Designing an antibody Fv against an anti-sigma factor antagonist

The target is an anti-sigma factor antagonist from Bacillota: MEFKLESKNTDEFLVLYPMGELDVYNTKKFKEKSIKLYEKDKKDILFDCKELEYLDSTGLGSLIYILKEVEKNDNKIVIENLNPQIMKLFKITKLEDMFEIRG

The starting Fv, numbered sequentially along each chain, is: VH: EVQLVQSGAEVKKPGASVKVSCKASGYTFTRLNIHWVRQAPGQGLEWIGGIKSYKGETVYRRKFQGRVTMTADTSTSTVYMELSSLRSEDTAVYYCARVTNLMIFAVWGQGTLVTVSS VL: DVQVTQSPSSLSASVGDRVTITCRSSQSLTVLGLLTRLSWYLHKPGKAPQLLIYEASTRASGVPDRFSGSGSGTDFTLTISSLQPEDFATYYCMQHSGSEYTFGQGTKVEIK

Co-folded model of the target and the binder:
């Protein structure tokens, strides 16, 4: 599946929908688009990962980059609907204490 | 920008409990992650645990598990740390601190001296 | 779990001296080459601790540029390039990579 990023604004969140595989071939565009959307209103970010099929260490690195940017404005990142393999990667790297992970 | 004001000094006997408060002002309480650190006389800094005010989720250092309870009261913007079964070695200055999502202890309360003596 | 050890435990120095403090971790604190879970704090008796450096090398807001941090993996250094009178204090590194967060034992910097 080709990687896609969709977005939606709510009162509380910039909601981002990464879809497909997030890896070295698309993490730069993912970061840039996410930051561009964030800068418009500087709200907390919610990643709805229901359609995210694959995430490698490069993809994790892009999430860390975005976290550091939103931290500058005292915002947080919430992540929902991680598949079990991606959730395991968060646990192994101990990133679940830096992101708010929801079911 | 956020300010943390702690309750005053306490003197306790061995076996008692102490409850220290940490009131937040100048910021949205529900976004706070508050951790507690102590320093006993002649010793270094020691992490105790923390609480996220949003859902009251807690983490405690294993050494204190079973003796420490942290709570949050959103109506008063106050976090509490209660330490039970006090011993003389629990004599220390106790600090609360606001912790960022990068686990940076960015803002600290003024400290609360707890003295445990017979 | 993860332990950090500071060196030296104390030192004497004069105003204007270059001071170097090291912190060694029992496990790597660097994640994906992007995140280093190590910070430095200054603590004076009767005052709250003060954040100096986070992510090993990033100065906190308002911290003078004479303070610098370096290192990755397991070996980290705090440097004060020209010691000032207000810098006489105890310095702590702290790791937050393990299941418990631990401070080093502290390095007391005293006036010579």
């Amino acid at each position: 599946m080709e990687f896609k990023l969709e977005s939606k604004n709510t009162d509380e969140f910039l909601v981002l929908y990464p879809m497909g595989e997030l890896d070295v071939y698309n993490t730069k565009k993912f970061k840039e688009k996410s930051i561009k959307l964030y800068e418009k209103d500087k709200k907390d970010i919610l990643f709805d990962c229901k359609e995210l099929e694959y995430l490698d260490s490069t993809g994790l690195g892009s999430l860390i980059y975005i976290l550091k940017e939103v931290e500058k404005n005292d915002n947080k990142i919430v992540i929902e609907n991680l598949n079990p393999q991606i959730m395991k990667l968060f646990k192994i790297t101990k990133l679940e204490d830096m992101f708010e992970i929801r079911g | 920008e956020v300010q943390l004001v702690q309750s005053g000094a306490e003197v306790k006997k061995p076996g008692a409990s102490v409850k220290v408060s940490c009131k937040a002002s100048g910021y949205t309480f529900t976004r706070l992650n508050i951790h507690w650190v102590r320093q006993a006389p002649g010793q270094g800094l020691e992490w105790i645990g923390g609480i996220k005010s949003y859902k009251g989720e807690t983490v405690y250092r294993r050494k204190f598990q079973g003796r420490v309870t942290m709570t949050a009261d959103t109506s008063t913007s106050t976090v509490y740390m209660e330490l039970s079964s006090l011993r003389s070695e629990d004599t220390a200055v106790y600090y609360c601190a606001r912790v960022t999502n990068l686990m940076i202890f960015a803002v600290w309360g003024q400290g609360t001296l707890v003295t445990v003596s017979s | 779990d993860v332990q950090v050890t500071q060196s030296p435990s104390s030192l004497s120095a004069s105003v204007g001296d270059r001071v170097t403090i090291t912190c060694r971790s029992s496990q790597s604190l660097t994640v994906l080459g992007l995140l280093t879970r190590l910070s430095w704090y200054l603590h004076k008796p009767g005052k709250a601790p003060q954040l100096l450096i986070y992510e090993a090398s990033t100065r906190a807001s308002g911290v003078p540029d004479r303070f610098s941090g370096s290192g990755s993996g397991t070996d980290f250094t705090l440097t004060i390039s020209s010691l000032q009178p207000e810098d006489f204090a105890t310095y702590y590194c702290m790791q937050h990579s393990g299941s418990e967060y631990t401070f080093g034992q502290g390095t007391k910097v005293e006036i010579k």

All structures and binding outcomes here are computed predictions, untested by experiment.

How would heavy-chain R31K/L32H with light-chain T58N change the interaction? Heavy-chain Arg31 forms a salt bridge with target Asp44 and hydrogen-bonds to the backbone of target Asp74, while the other two positions make no lasting contact. Predicted binding likely wouldn't change, so the starting design remains the current lead. Lys31 keeps the bridge but releases Asp74, which His32 now bonds to. The gain and loss may cancel.

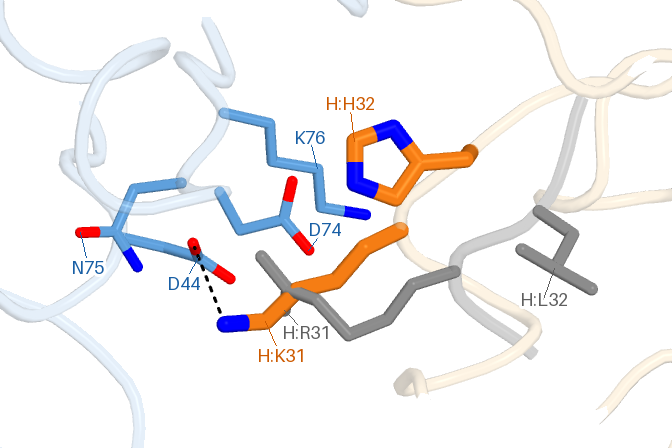
Heavy-chain R31K/L32H near target Asp44 and Asp74, with old side chains gray, new ones orange and target residues blue. Only one of the repeated predictions is pictured each time, with dashes for its possible hydrogen bonds; the text goes by what most predictions agree on, which may be fewer bonds.

How does heavy-chain R98Y affect recognition, given that Arg98 in CDR-H3 forms a salt bridge with target Asp74? Predicted recognition suffers, and the mutation is dropped. Tyr98 finds no steady partner, probably because a neutral ring cannot replace the charge pairing.

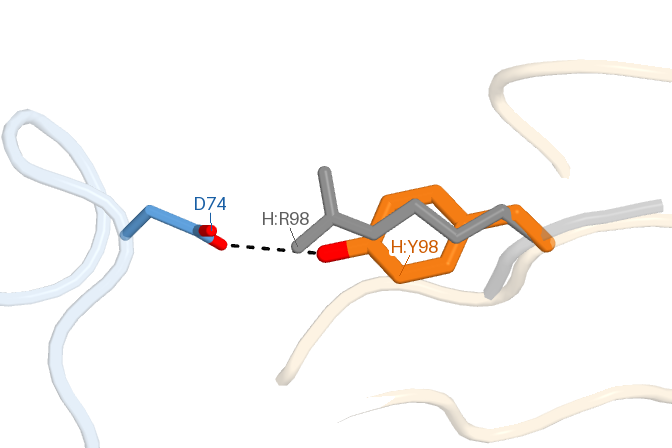
Heavy-chain R98Y beside target Asp74.

Is light-chain R37W/G98W beneficial, detrimental or neutral? Arg37 in CDR-L1 hydrogen-bonds to the backbone of target Thr93 and Lys94 and rests against Lys94; Gly98 has no regular contact. The pair is predicted to be detrimental and is discarded. The Fv adopts a different pose, with Trp37 meeting target Ser57, Thr58 and Gly61, and Trp98 meeting target Lys31 and Ser62. Two bulky rings may not fit the original arrangement.

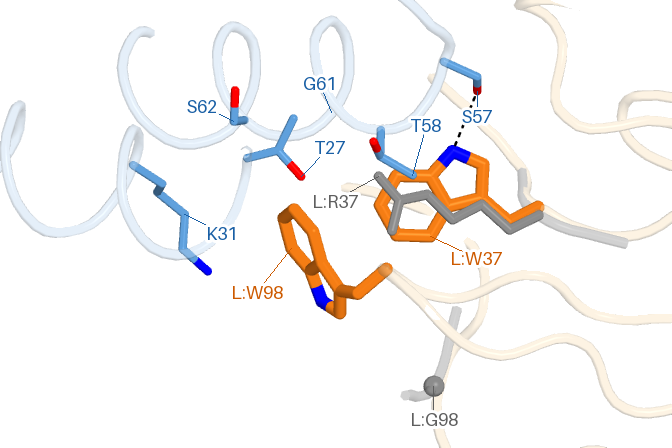
Light-chain R37W/G98W near target Lys31, Ser57, Thr58, Gly61 and Ser62, with the old binder laid onto the new pose.

Does light-chain R37Q, which changes only that partner of target Thr93 and Lys94, strengthen, weaken or preserve binding? It greatly weakens it, by the computed estimate, and the current lead stands. No reliable pose emerges. As with tryptophan, losing arginine's reach and positive charge may loosen the hold on this target loop.

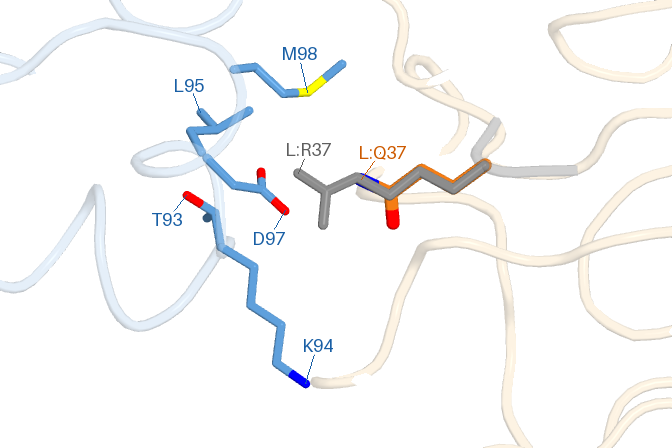
Light-chain R37Q laid onto the earlier pose, near target Thr93, Lys94 and Asp97.

What is the verdict on heavy-chain Y54H with light-chain L32F/L35G? Tyr54 in CDR-H2 touches target Glu100 and hydrogen-bonds to target Arg102. In CDR-L1, Leu32 lies against target Ser57 and Leu60, and Leu35 against target Met98. The verdict is unfavourable: predicted binding falls sharply, and the set is rejected. The Fv cannot be placed with confidence. Disrupted nonpolar packing is plausible, but no single mutation can be blamed.

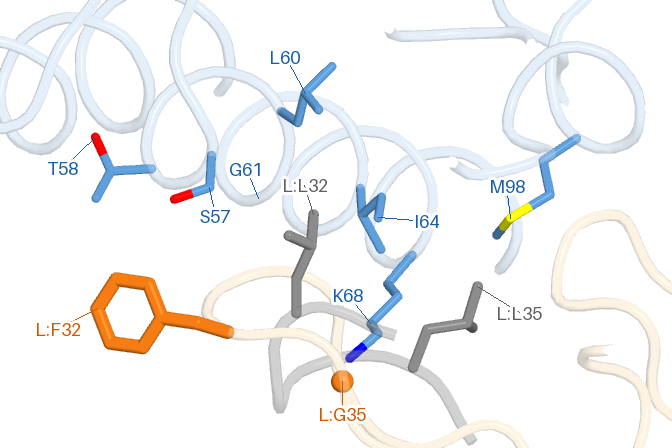
Light-chain L32F/L35G near target Ser57, Leu60 and Met98.

How would light-chain S97L change the interaction, where Ser97 in CDR-L3 only grazes target Lys94? Modelled binding stays about the same, so serine is kept. Leu97 settles against Lys94, while light-chain Arg37 trades its Lys94 packing and its bond to target Thr93 for a salt bridge with target Asp97. Contacts seem to be redistributed without net benefit.

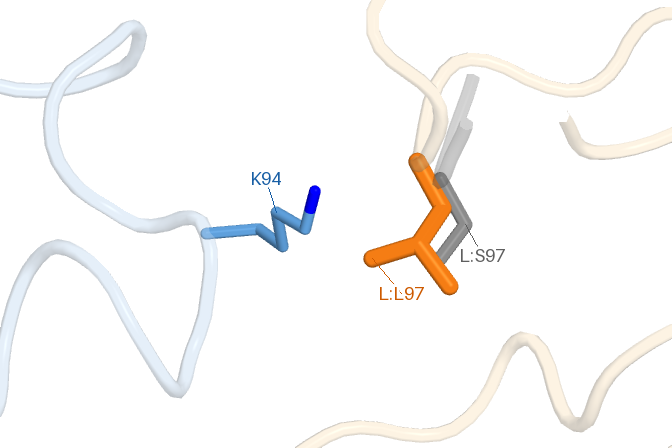
Light-chain S97L beside target Lys94.

What happens to recognition with heavy-chain N101L and light-chain G98N? Asn101 in CDR-H3 hydrogen-bonds to target Glu71, and Gly98 has no steady partner. Recognition is predicted to suffer, and neither mutation is kept. Leu101 contacts target Leu67 and Met98 and bonds to Glu71 through its backbone, while Asn98 merely brushes the target. Heavy-chain Leu102 loses Leu67, so the new leucine may compete with its neighbour.

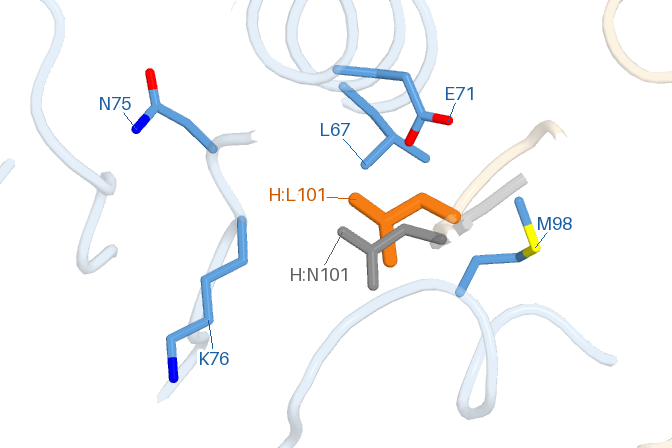
Heavy-chain N101L among target Leu67, Glu71 and Met98.

Which label fits heavy-chain R98N, another replacement of the arginine paired with target Asp74? Detrimental, by prediction, so Arg98 stays. Asn98 makes no lasting contact and the pose shifts. Together with the tyrosine result, this suggests that polarity cannot substitute for positive charge here.

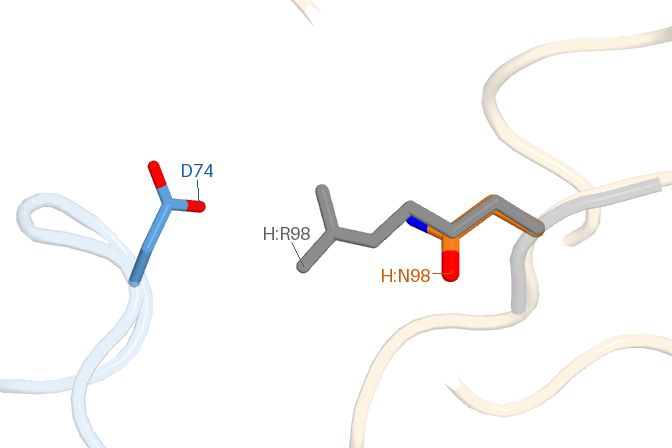
Heavy-chain R98N beside target Asp74.

What is the best estimate for heavy-chain Y27F/R98H/T100R? Tyr27 in CDR-H1 hydrogen-bonds to target Asp74, Arg98 pairs with the same acid, and Thr100 bonds to target Glu71. Computed binding weakens, leaving the current lead unchanged. Phe27 and His98 both lose contact, while Arg100 takes over the bridge to Asp74. Relocating the charge apparently does not make up for the lost bonds.

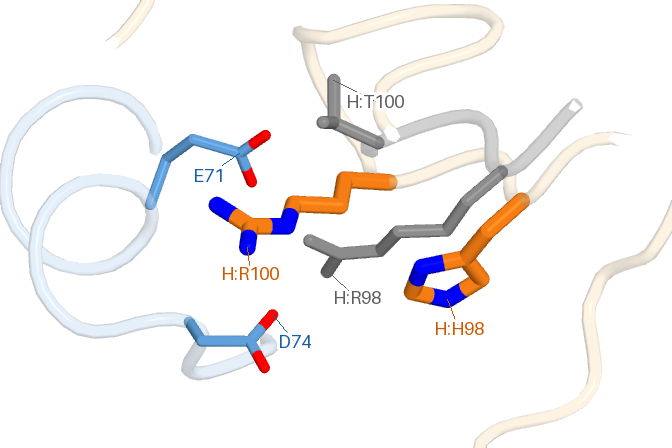
Heavy-chain R98H/T100R near target Glu71 and Asp74.

What verdict goes to heavy-chain R31K/L32H with light-chain E100R? Of the old residues, only Arg31 steadily engages the target, at Asp44 and Asp74. It is favourable: predicted binding rises, and this becomes the current lead. Lys31 keeps the Asp44 bridge and leans on target Lys76, His32 skims Asp74, and heavy-chain Lys52 gains a salt bridge with target Asp97.

Only the light-chain mutation differs from the first round, yet Arg100 has no steady target contact, so its own contacts do not explain the gain. Reversing its charge might make the Fv more welcoming to acidic target residues.

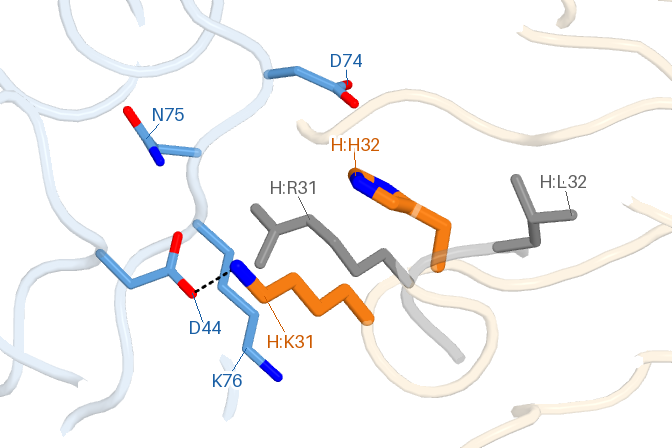
Heavy-chain R31K/L32H near target Asp44, Asp74 and Lys76.

How would light-chain L34T change the interaction? Leu34 in CDR-L1 sits against target Gly61, and its backbone hydrogen-bonds to target Lys68. Little change in binding is expected, and leucine is retained. Thr34 keeps the backbone bond but loses Gly61, perhaps offset by light-chain Leu35 reaching target Ile64.

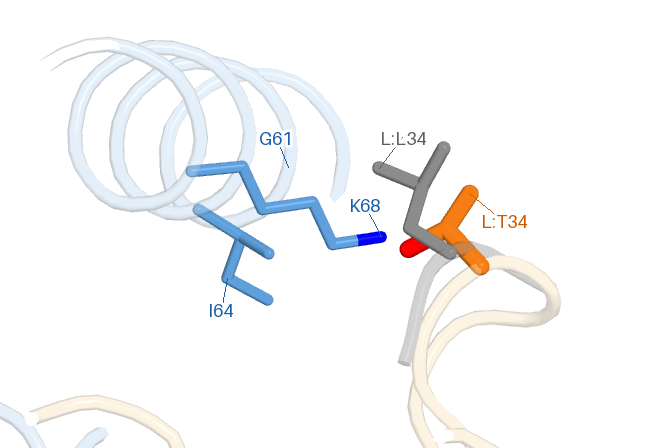
Light-chain L34T near target Gly61, Ile64 and Lys68.

How does heavy-chain N101A affect recognition? In the current lead, Asn101 touches target Leu67 and hydrogen-bonds to target Glu71 and the backbone of target Asn75. Predicted recognition improves, and the mutation is carried forward. Ala101 nestles against Leu67 and target Met98 and keeps a backbone bond to Glu71, while heavy-chain Leu102 adds another. Leucine reached the same partners in an unfavourable double mutant, so small size may matter alongside nonpolar character.

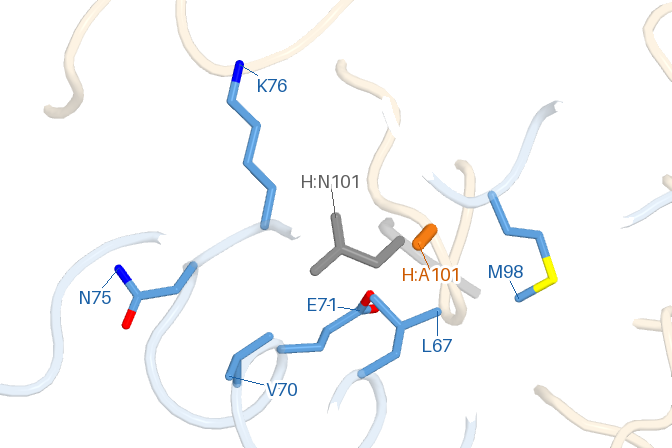
Heavy-chain N101A among target Leu67, Glu71, Asn75 and Met98.

Is heavy-chain K55N/M103H beneficial, detrimental or neutral? Lys55 in CDR-H2 has no regular contact, while Met103 in CDR-H3 rests on target Glu71 and bonds to it through its backbone. The pair is predicted to be beneficial and joins the current lead. His103 hydrogen-bonds to Glu71, and Asn55 stays unengaged. A polar ring may suit that carboxylate better than methionine does, though neither mutation is tested alone.

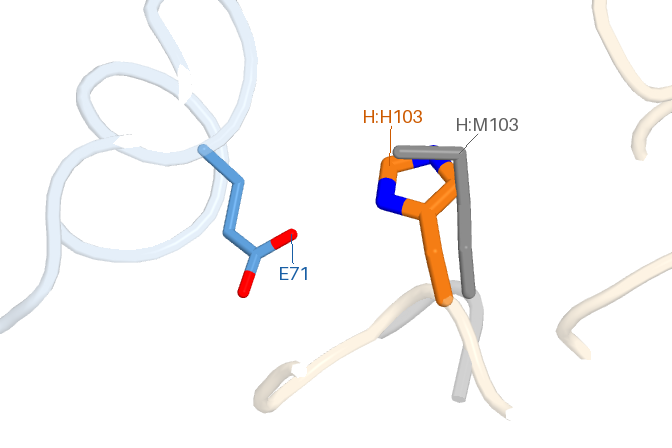
Heavy-chain M103H beside target Glu71.

Does heavy-chain T100H with light-chain S97E/S99D strengthen, weaken or preserve binding? Thr100 hydrogen-bonds to target Glu71, while Ser97 and Ser99 lightly touch target Lys94 and Asp97, respectively. Predicted binding weakens greatly, and the set is dropped. His100 presses against target Glu71 and Asp74 but bonds to the backbone of target Asn75 instead. Glu97 forms a salt bridge with Lys94, and Asp99 sits close to the similarly charged Asp97. That repulsion and the lost Glu71 bond may outweigh the new bridge.

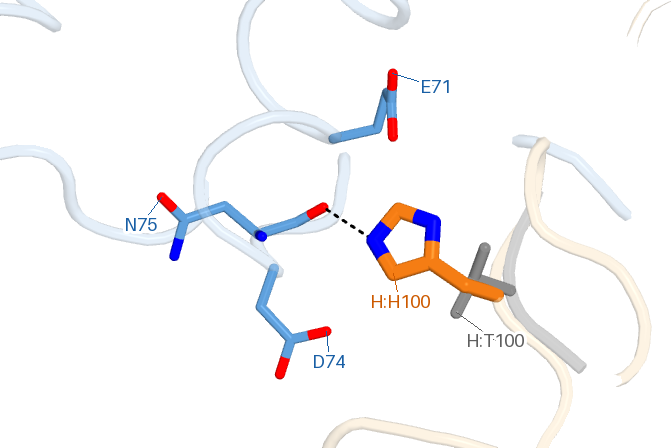
Heavy-chain T100H near target Glu71, Asp74 and Asn75.

What is the verdict on heavy-chain Y54R/A101K? Tyr54 lies against target Glu100 and Arg102, and Ala101 against target Leu67 and Met98. It is unfavourable: modelled binding goes down, and the current lead holds. Arg54 pairs with Glu100 but brings positive charge near Arg102. Lys101 keeps alanine's contacts and also reaches target Phe99 and the backbone of target Asp97. Repulsion, or a charge in nonpolar surroundings, could cost more than these contacts return.

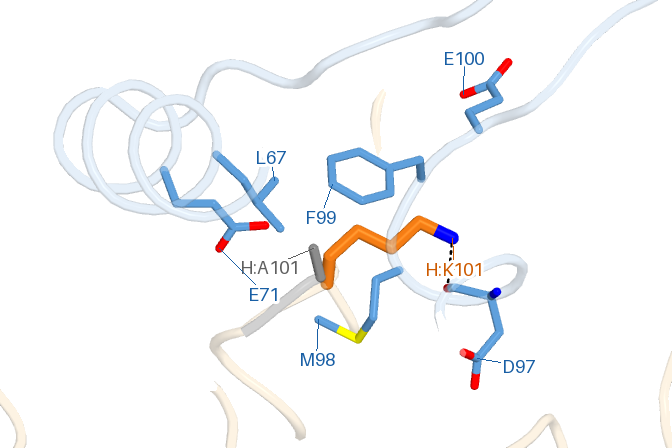
Heavy-chain A101K among target Leu67, Glu71, Asp97, Met98 and Phe99.

Which design comes out best overall? It carries heavy-chain R31K/L32H/K55N/N101A/M103H and light-chain E100R, has a confidently modelled interface, and is predicted to bind far better than the start: VH: EVQLVQSGAEVKKPGASVKVSCKASGYTFTKHNIHWVRQAPGQGLEWIGGIKSYNGETVYRRKFQGRVTMTADTSTSTVYMELSSLRSEDTAVYYCARVTALHIFAVWGQGTLVTVSS VL: DVQVTQSPSSLSASVGDRVTITCRSSQSLTVLGLLTRLSWYLHKPGKAPQLLIYEASTRASGVPDRFSGSGSGTDFTLTISSLQPEDFATYYCMQHSGSRYTFGQGTKVEIK

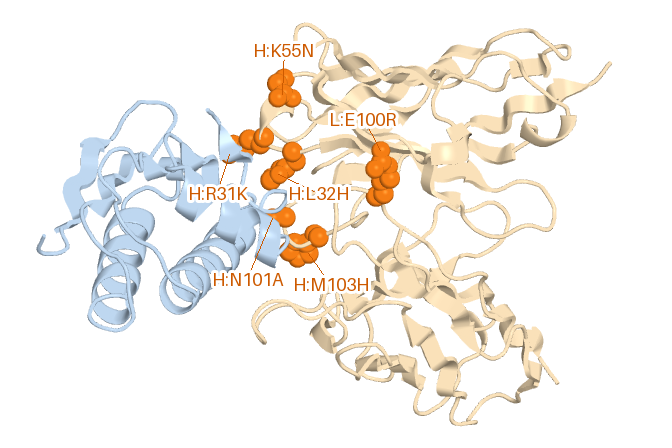
The final complex, with the target pale blue, the binder pale orange and side chains that differ from the start as orange spheres.

What does this target want from a binder? On the heavy chain, the predictions favour hydrogen-bond donors around target Glu71, supplied by Thr100, His103 and the backbone of Ala101 and Leu102. They also favour positive Arg98 and polar His32 at target Asp74, positive Lys31 at target Asp44, and small, nonpolar Ala101 against target Leu67 and Met98. Aromatic Tyr54 covers target Glu100 and Arg102.

On the light chain, they favour keeping Arg37, which ends up against target Met98, and a nonpolar CDR-L1 surface, with Leu32, Leu34 and Leu35 covering target Leu60, Ile64 and Met98. Position 34 also tolerates threonine.

The predictions argue most directly against replacing heavy-chain Arg98 or light-chain Arg37. Less certainly, because the mutations come in groups, they discourage bulky residues at heavy-chain positions 100 and 101, and like charges beside target Asp97 or Arg102.